# Side-chain replacements in a minibinder against a Bacteroidota helix-turn-helix regulator

The binder covers a long strip on the C-terminal helices of its target, a helix-turn-helix transcriptional regulator from Bacteroidota. Lysines and aliphatic side chains lie at one end of this surface, an asparagine and a serine near the middle, and a largely hydrophobic stretch beyond them. The binder, a 91-residue minibinder, meets the strip with two helices, here called helix 1 and helix 2.

Target sequence: MSFGDNLKKIRAEKDISQGDLAKMINVHATHISRYERNLTSPTIDVAKKIADALEVSTDALIYGSNEQIINNKLNDEELLQLFHKVQKLDDENITSVKAMLKAFVFQKDIQKQLA

Starting binder sequence: SHYTRREIRRISRNFQAETRILDEKPAELYPLLAILADPKSSDEAKARARKRIKEITDIMDPVFGPAARNLLKLFEAAEQLEAEEAAEAAQ

Structure prediction before any mutation:
């Protein structure tokens, strides 16, 4: 989903009008309308102000919520349970799991290319 | 099974050491893949690149089994720690 789509969804979920959001970040309401319609892109500084005003991360505006991403892209119940288990590890071990998975996928792609 | 804190730290260090090998090797592979993708590369250059890629993947392949086994132990240790914390909170 685009930034504008995520912005519109998050703003509507929090029951904040385009006008209210514009007031919160000191811009004209037409700027919010243009962002939501994907007609213009905000600067990173403006995106941060929007995220702060809506009490969400900047990543939620750019990529969508983690829950939405997981629900829309991961349908395998066993894979979801494995991700849940990985999240319980400390940060250093989560980093190690990421390295392991990236290397495995990368190596399998290479092996397919060379077959 | 029951893991002491010392055992958990050892398993974590071993897992991290194993995955470090896997994290470092892709950087060596990228230039070789570029050689294979380049239509201007000679057949000889591509053959050398394929040989080197196989050497690198042969280093990586045997690491996945031990790393996966240590990861499973870390999952068990995490479940154990949660159960211990829940029991303490219920006191």
């Amino acid at each position: 989903m685009s930034f504008g789509d995520n912005l519109k969804k998050i703003r509507a979920e929090k029951d904040i009008s385009q006008g209210d959001l514009a007031k919160m970040i000191n811009v004209h309401a037409t700027h919010i309308s243009r962002y939501e319609r994907n007609l213009t892109s905000p600067t990173i500084d403006v995106a941060k102000k929007i995220a702060d005003a809506l009490e969400v991360s900047t990543d939620a505006l750019i990529y969508g919520s983690n829950e939405q991403i997981i629900n829309n892209k991961l349908n395998d119940e066993e894979l979801l349970q494995l991700f849940h288990k990985v999240q319980k590890l400390d940060d250093e071990n989560i980093t190690s799991v990421k390295a392991m998975l990236k290397a495995f996928v990368f190596q399998k792609d290479i092996q397919k290319q060379l077959a | 099974s029951h893991y002491t804190r010392r055992e958990i730290r050892r398993i974590s260090r071993n897992f991290q050491a194993e995955t470090r090998i896997l994290d470092e090797k892709p950087a060596e592979l990228y230039p070789l893949l570029a050689i294979l993708a380049d239509p201007k590369s000679s057949d000889e250059a591509k053959a050398r690149a394929r040989k080197r890629i196989k050497e690198i993947t042969d280093i990586m392949d045997p690491v996945f089994g031990p790393a996966a086994r240590n990861l499973l132990k870390l999952f068990e240790a995490a479940e154990q720690l949660e159960a211990e914390e829940a029991a303490e909170a219920a006191q």

All structures and outcomes described here are computed, and none rests on a binding measurement. Each mutant is compared with its parent, the best design up to that point.

## 1. Ala67Val + Glu79Asp

Ala67Val + Glu79Asp is predicted to bind worse than the starting design. On helix 2 of the parent, Ala67 rests against target Met100 and Glu79 forms a salt bridge with target Lys85. The mutant has no reliable modelled pose. Branched valine may crowd the methionine, or the shorter aspartate may reach the lysine less easily.

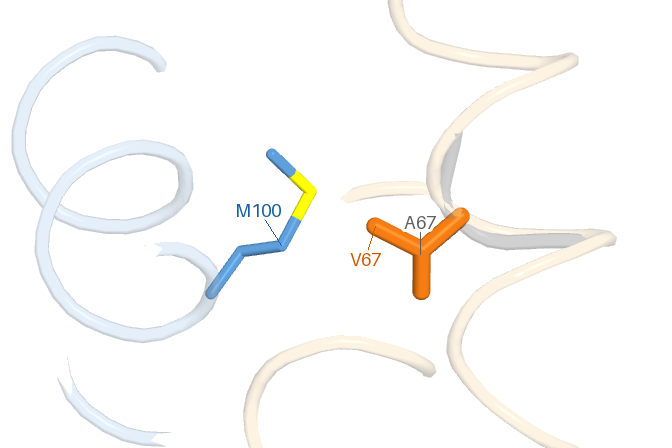
Ala67Val beside target Met100, with the old side chain in gray, the new one in orange and the target in blue. In every panel, a dashed line is a polar contact in that particular model; some don't hold up in repeat predictions, and the text doesn't count them.

## 2. Phe15Leu + Leu29Phe

Predicted affinity falls sharply with Phe15Leu + Leu29Phe. Both sites are on helix 1, where Phe15 covers target Ser96, Val97 and Met100, and Leu29 meets target Phe106 and Ile110. The mutant cannot be placed with confidence. Since both replacements remain hydrophobic, side-chain size or shape probably matters at one site or both.

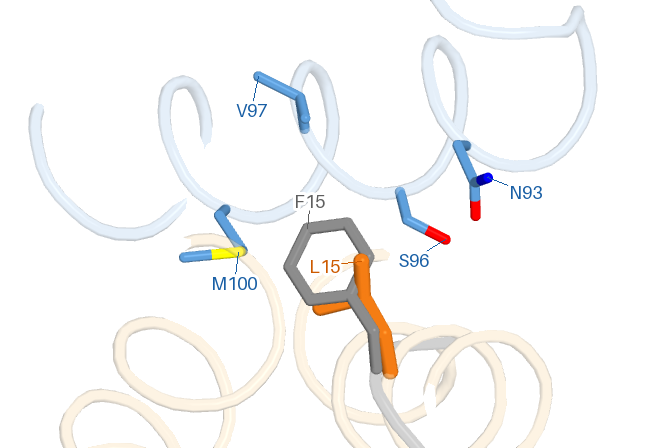
Phe15Leu with target Asn93, Ser96, Val97 and Met100.

## 3. Phe15Leu + Leu22Phe

Phe15Leu + Leu22Phe is predicted to be severely damaging. In the parent, Leu22 contacts target Met100 and Ala103, sharing the methionine with Phe15 two turns away on helix 1. No dependable pose emerges for the mutant. Moving the aromatic ring along the helix may leave a gap at one site and crowd the other.

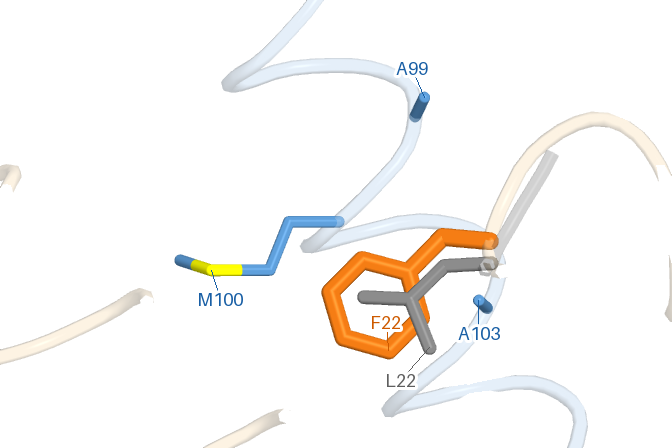
Leu22Phe with target Ala99, Met100 and Ala103.

## 4. Thr19Ala + Asp23Ser

The pair Thr19Ala + Asp23Ser is expected to hurt binding. On helix 1, Thr19 lies against target Ser96 and hydrogen-bonds to it, while Asp23 touches target Ala99. The new contacts are uncertain, but alanine lacks the threonine hydroxyl and both replacements shrink the side chain, which could loosen the middle of the interface.

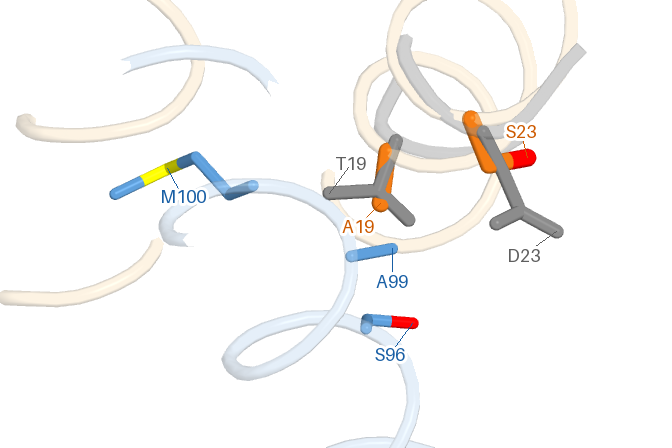
Thr19Ala + Asp23Ser with target Ser96, Ala99 and Met100.

## 5. Leu36Gln + Glu82Trp

With Leu36Gln + Glu82Trp, the design is predicted to bind far worse. Leu36 on helix 1 only grazes target Leu114, whereas Glu82 on helix 2 lies along target Lys88 and forms a salt bridge with it. Tryptophan cannot supply that charge pairing, a plausible cost, although the mutant's placement is too uncertain to confirm it.

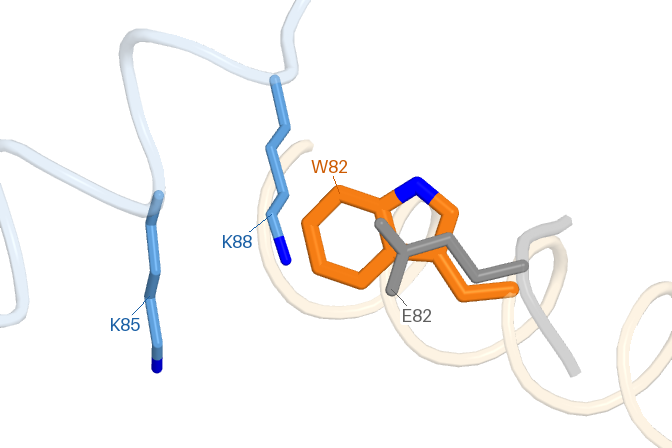
Glu82Trp with target Lys85 and Lys88.

## 6. Tyr30Arg + Ala78Asn

Tyr30Arg + Ala78Asn is predicted to bind better, and this mutant becomes the parent. On helix 1, Arg30 keeps the contact that tyrosine makes with target Phe106. On helix 2, Ala78 only brushes target Leu89, whereas Asn78 hydrogen-bonds to the backbone of target Lys88. Elsewhere, binder Phe15 gains contact with target Asn93 and binder Ala67 loses target Met100.

Target Lys88 lies where a helix gives way to a loop, a setting in which backbone groups are often free to pair with an amide. The new bond may explain the gain, but arginine also suits an aromatic neighbour, and neither replacement is tested alone.

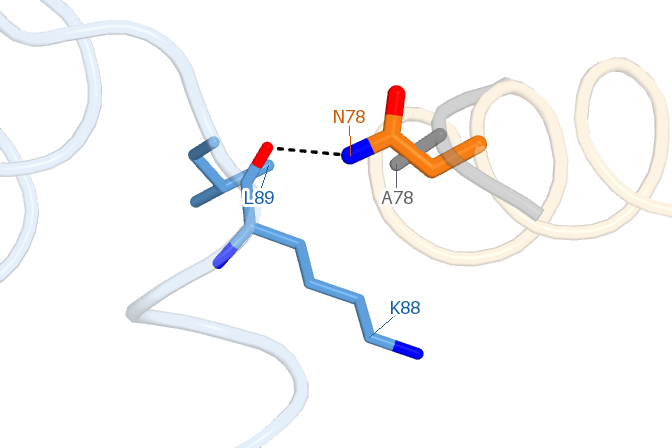
Ala78Asn with target Lys88 and Leu89.

## 7. Leu29Phe + Phe75Glu

Leu29Phe + Phe75Glu brings a large fall in predicted affinity. In the parent, Phe75 on helix 2 sits against target Lys85, Val86 and Leu89, and Leu29 against target Phe106 and Ile110. The mutant's binding mode is unresolved. Despite the nearby lysine, a carboxylate is probably a poor cover for valine and leucine, and added bulk at binder position 29 may contribute.

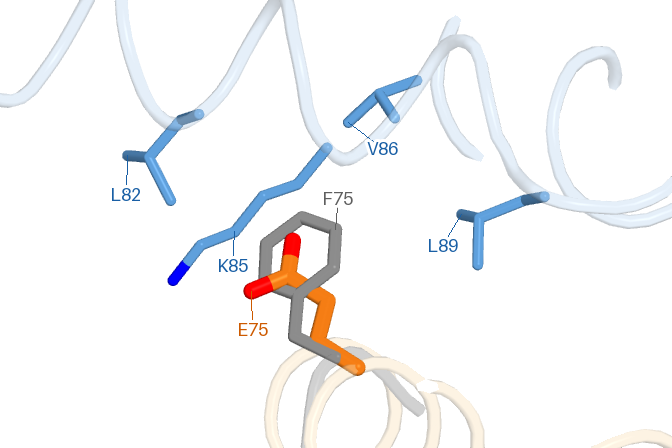
Phe75Glu with target Leu82, Lys85, Val86 and Leu89.

## 8. Phe15Ala + Arg30Met

Phe15Ala + Arg30Met is expected to hurt greatly. On the parent's helix 1, Phe15 spans target Asn93, Ser96 and Val97, and Arg30 leans on target Phe106. No trustworthy complex is obtained. A methyl group cannot fill the space of the phenylalanine ring, so lost packing is a likely cause, though the arginine is lost at the same time.

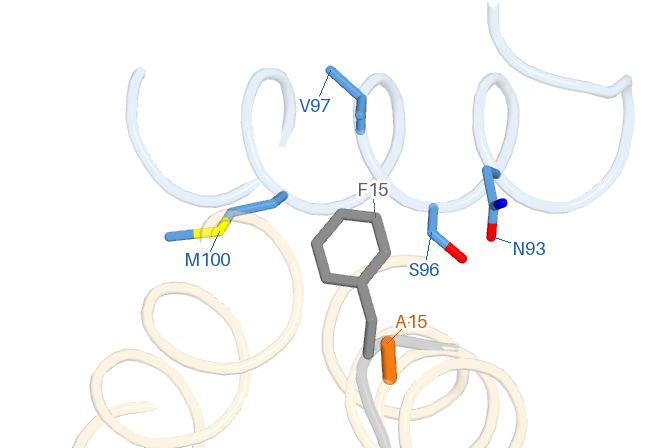
Phe15Ala with target Asn93, Ser96, Val97 and Met100.

## 9. Gln16Glu + Ile53Val

Predicted affinity falls with Gln16Glu + Ile53Val. On helix 1, Gln16 hydrogen-bonds to target Asn93; Glu16 gives up that bond and puts a negative charge near target Glu92. On helix 2, Ile53 rests on target Ile110, while the smaller valine only skims Ile110 and Leu114. Binder Phe75 gains target Leu82, and binder Phe15 loses target Asn93. Charge repulsion and thinner packing could each account for the decline.

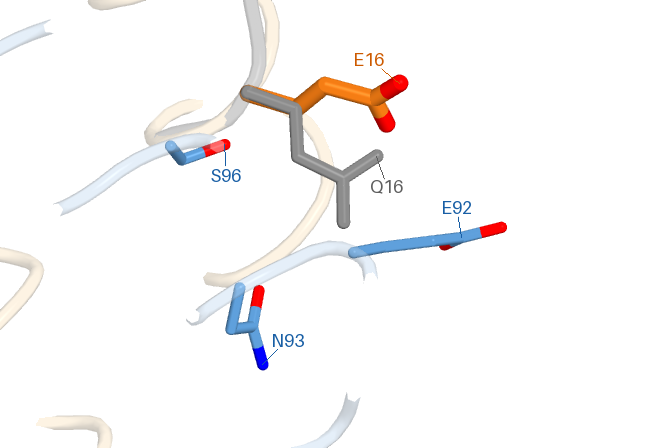
Gln16Glu with target Glu92, Asn93 and Ser96.

## 10. Leu29Phe + Phe64Glu

The Leu29Phe + Phe64Glu mutant is predicted to bind much worse. Phe29 retains the leucine's contacts with target Phe106 and Ile110. On helix 2, however, Phe64 covers target Met100, Ala103 and Phe104, and Glu64 finds no lasting partner. Binder Pro62 now meets target Phe104, but binder Leu33 loses target Phe106 and binder Asp61 loses its hydrogen bond to target Gln107. The contacts suggest that a charge is ill suited to this hydrophobic patch, without excluding a cost from Phe29.

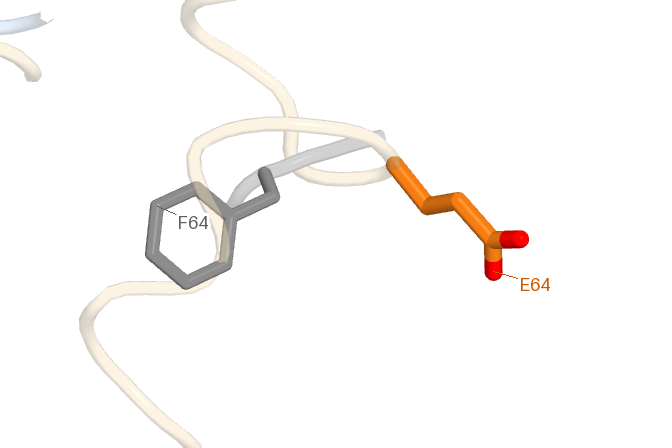
Phe64Glu, with the old binder laid onto the new pose and no target residue close enough to be drawn.

## 11. Phe15Lys + Leu33Glu

Phe15Lys + Leu33Glu is predicted to be highly damaging. In the parent, Phe15 lies over target Asn93, Ser96 and Val97, and Leu33, further along helix 1, contacts target Phe106 and Ile110. The mutant cannot be positioned reliably. Burying either new charge would mean stripping away its water, probably with little compensation from these uncharged partners.

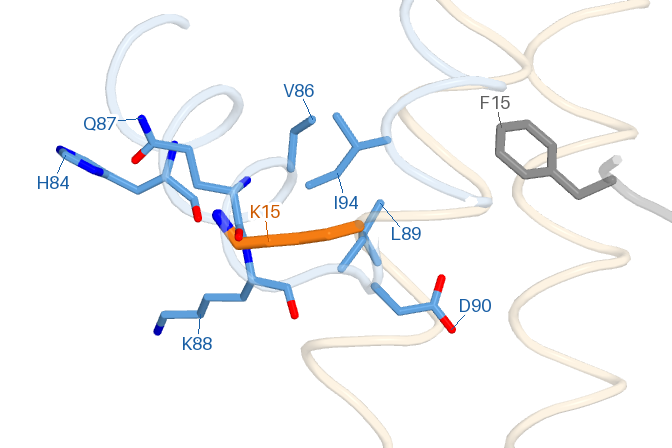
Phe15Lys, with the mutant laid onto the parent's pose, shown with target His84, Val86, Gln87, Lys88, Leu89, Asp90 and Ile94.

## 12. Phe15Gln + Asn78His

For Phe15Gln + Asn78His, predicted affinity falls steeply. The replacements remove the helix 1 ring that covers target Asn93, Ser96 and Val97, and the helix 2 amide that bonds to the backbone of target Lys88. What takes the place of these contacts is unclear. Glutamine offers less nonpolar surface, and histidine may not reproduce the hydrogen-bond geometry of asparagine.

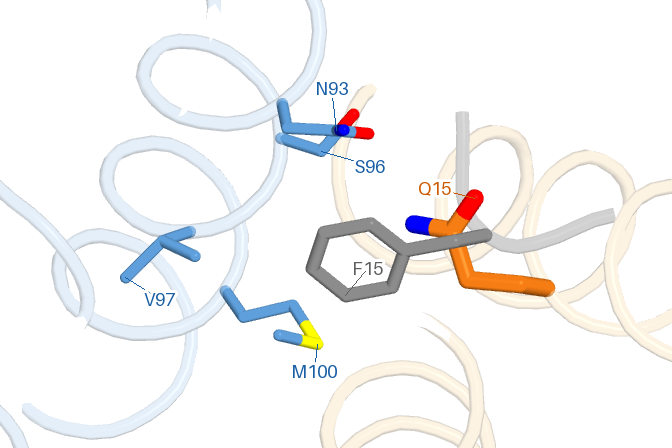
Phe15Gln with target Asn93, Ser96, Val97 and Met100.

## 13. Leu33Phe + Phe75Leu

Leu33Phe + Phe75Leu is expected to hurt. Phe33 on helix 1 keeps target Phe106 and Ile110 and adds Gln113, while Leu75 on helix 2 keeps target Lys85, Val86 and Leu89. Binder Asn78, however, trades its bond to the target Lys88 backbone for contact with Leu89, and binder Phe15 loses target Asn93. The cost may therefore be indirect, with altered side-chain volumes shifting how the helices sit.

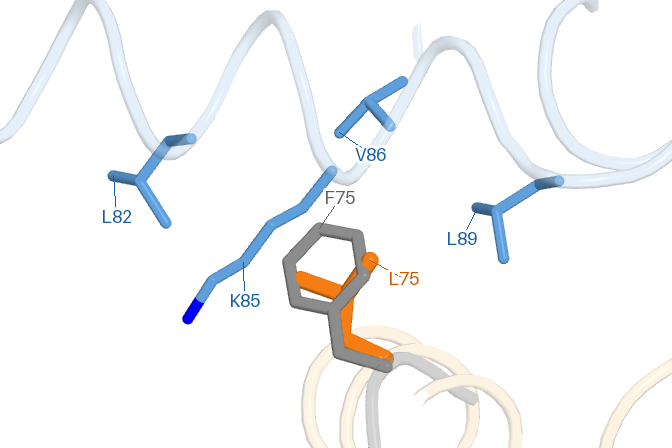
Phe75Leu with target Leu82, Lys85, Val86 and Leu89.

## 14. Leu74Ala + Glu82Met

A binder carrying Leu74Ala + Glu82Met is predicted to bind far worse. On the parent's helix 2, Leu74 touches target Asn93 and Glu82 pairs with target Lys88. The mutant yields no convincing pose. Methionine could lie along the lysine but cannot form a salt bridge, and alanine is probably too short to reach the asparagine.

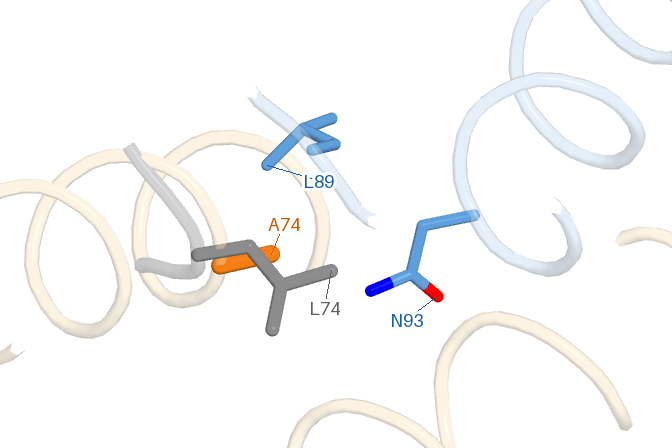
Leu74Ala with target Leu89 and Asn93.

## 15. Ala68Phe + Phe75Trp

Ala68Phe + Phe75Trp is predicted to be strongly damaging. In the parent, Ala68 makes only glancing contact with target Met100, and Phe75 fits against target Lys85, Val86 and Leu89. Both replacements add bulk to helix 2 and might push it off the target or disturb the binder's own fold. Without a reliable pose, these possibilities cannot be separated.

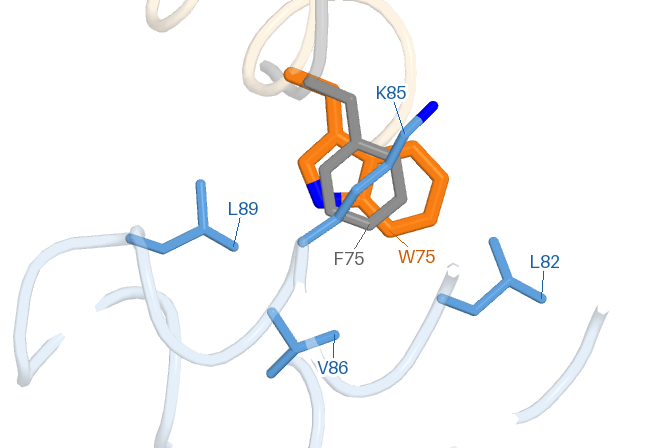
Phe75Trp with target Leu82, Lys85, Val86 and Leu89.

## 16. Pro26Glu + Ala68Ser

Predicted affinity rises with Pro26Glu + Ala68Ser, and both replacements are carried forward. Glu26 on helix 1 contacts target Phe106 as proline does, and Ser68 on helix 2, like alanine, only grazes target Met100. Binder Phe15 loses target Asn93. These contacts do not explain the gain. One possibility is that removing proline, which lacks a backbone amide hydrogen, steadies helix 1.

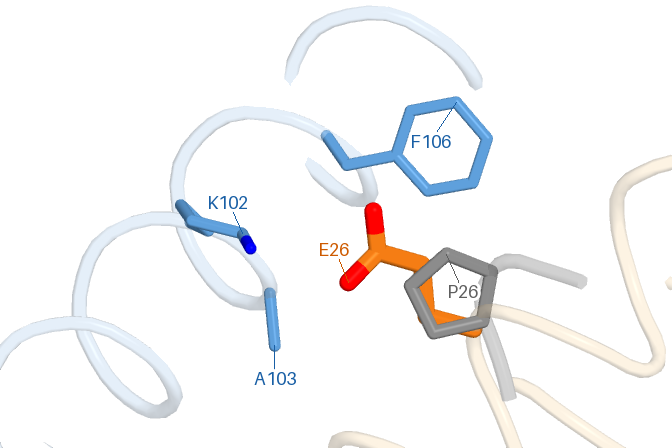
Pro26Glu with target Lys102, Ala103 and Phe106.

## 17. Leu22Pro + Ile53Ser

Leu22Pro + Ile53Ser is expected to hurt severely. Leu22 rests on target Met100, whereas Pro22 just brushes target Ala103. On helix 2, Ser53 contacts target Leu114, where the parent's isoleucine only skims Ile110 and Leu114. Binder Arg50 also gains target Leu114, but the backbone hydrogen bond between binder Thr57 and target Gln107 disappears. Proline plausibly both removes packing and strains helix 1, although serine may share the cost.

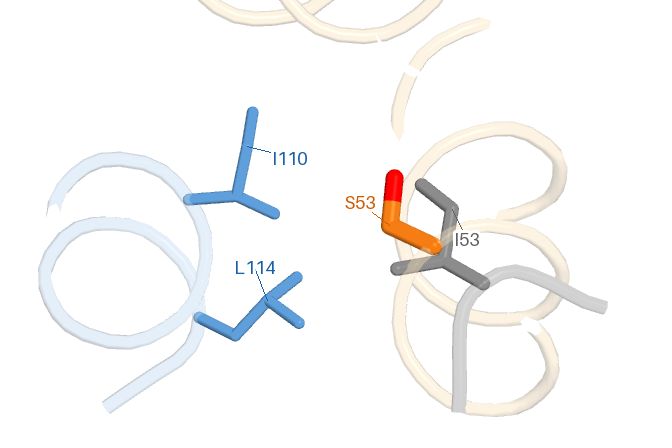
Ile53Ser with target Ile110 and Leu114.

## 18. Arg30Glu + Glu82Val

Arg30Glu + Glu82Val is predicted to bind worse. Glu30 on helix 1 retains little of the arginine's contact with target Phe106. On helix 2, Val82 loses the salt bridge and packing with target Lys88 and finds no stable substitute. Binder Asn78 also loses its bond to that lysine's backbone, while binder Arg50 gains target Leu114. A weaker hold at either replaced site could explain the result.

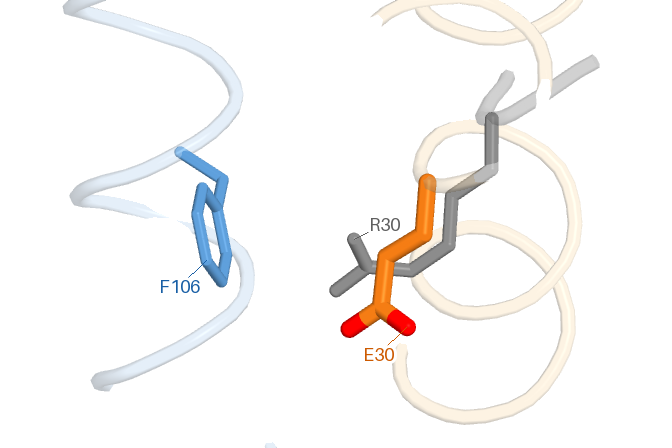
Arg30Glu with target Phe106.

## 19. Ile59Glu + Leu72Phe

Ile59Glu + Leu72Phe is predicted to be advantageous, and both replacements are kept. Neither helix 2 position makes a persistent target contact in the parent. Glu59 still makes none, but Phe72 reaches target Leu82, and binder Leu22 and Met60 both gain target Ala103. The larger ring probably extends the hydrophobic interface, although an indirect benefit from the glutamate remains possible.

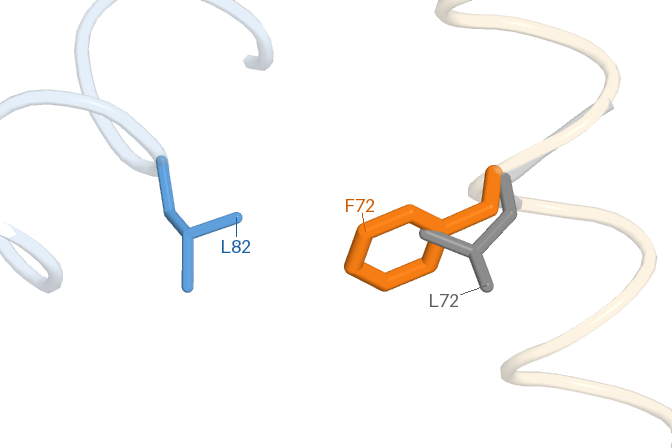
Leu72Phe with target Leu82.

## The final design

The best design overall is mutant 19, which carries Pro26Glu + Tyr30Arg + Ile59Glu + Ala68Ser + Leu72Phe + Ala78Asn. It is predicted to bind far better than the starting design, and its interface is modelled with confidence.

Final binder sequence: SHYTRREIRRISRNFQAETRILDEKEAELRPLLAILADPKSSDEAKARARKRIKEITDEMDPVFGPASRNLFKLFEANEQLEAEEAAEAAQ

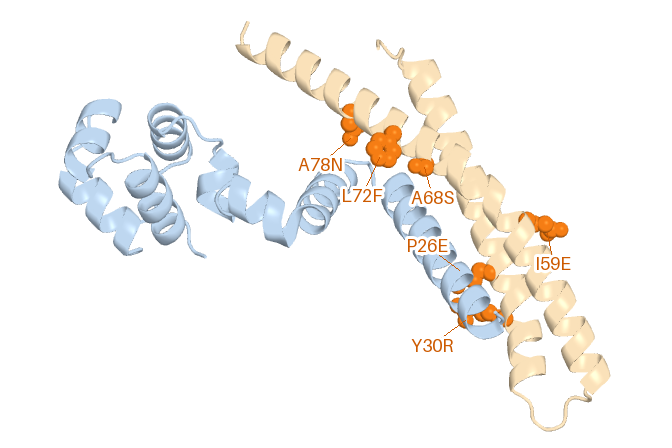
The whole final complex, with the target in pale blue, the binder in pale orange and the side chains that differ from the start as orange spheres.

## What this target wants from a binder

The predictions favor a closely fitted hydrophobic face built around three binder phenylalanines: Phe15 on target Val97 and Met100, Phe64 on target Met100, Ala103 and Phe104, and Phe75 on target Lys85, Val86 and Leu89. Leucine is favored at binder position 22, facing target Met100 and Ala103, and at 29 and 33, facing target Phe106 and Ile110. A further ring at binder position 72 extends the face to target Leu82. Because every mutant carries two replacements, these preferences for single positions are inferences.

Among polar contacts, the favored design pairs binder Ser12 and Gln16 with target Asn93, binder Thr19 with target Ser96, and binder Thr57 and Asp61 with target Gln107. Binder Glu79 and Glu82 complement target Lys85 and Lys88, and binder Asn78 bonds to the latter's backbone. Beside target Phe106, the preferred design has glutamate at binder position 26 and arginine at 30.

The predictions argue against shrinking or charging the three central phenylalanines, and against larger aromatic groups at binder positions 22, 29, 33, 68 and 75. They also disfavor proline at position 22, an acid next to target Glu92, and loss of the glutamates that face the target's lysines. Added aromatic bulk accompanies a predicted gain only at position 72, where the original side chain has no steady hold on the target.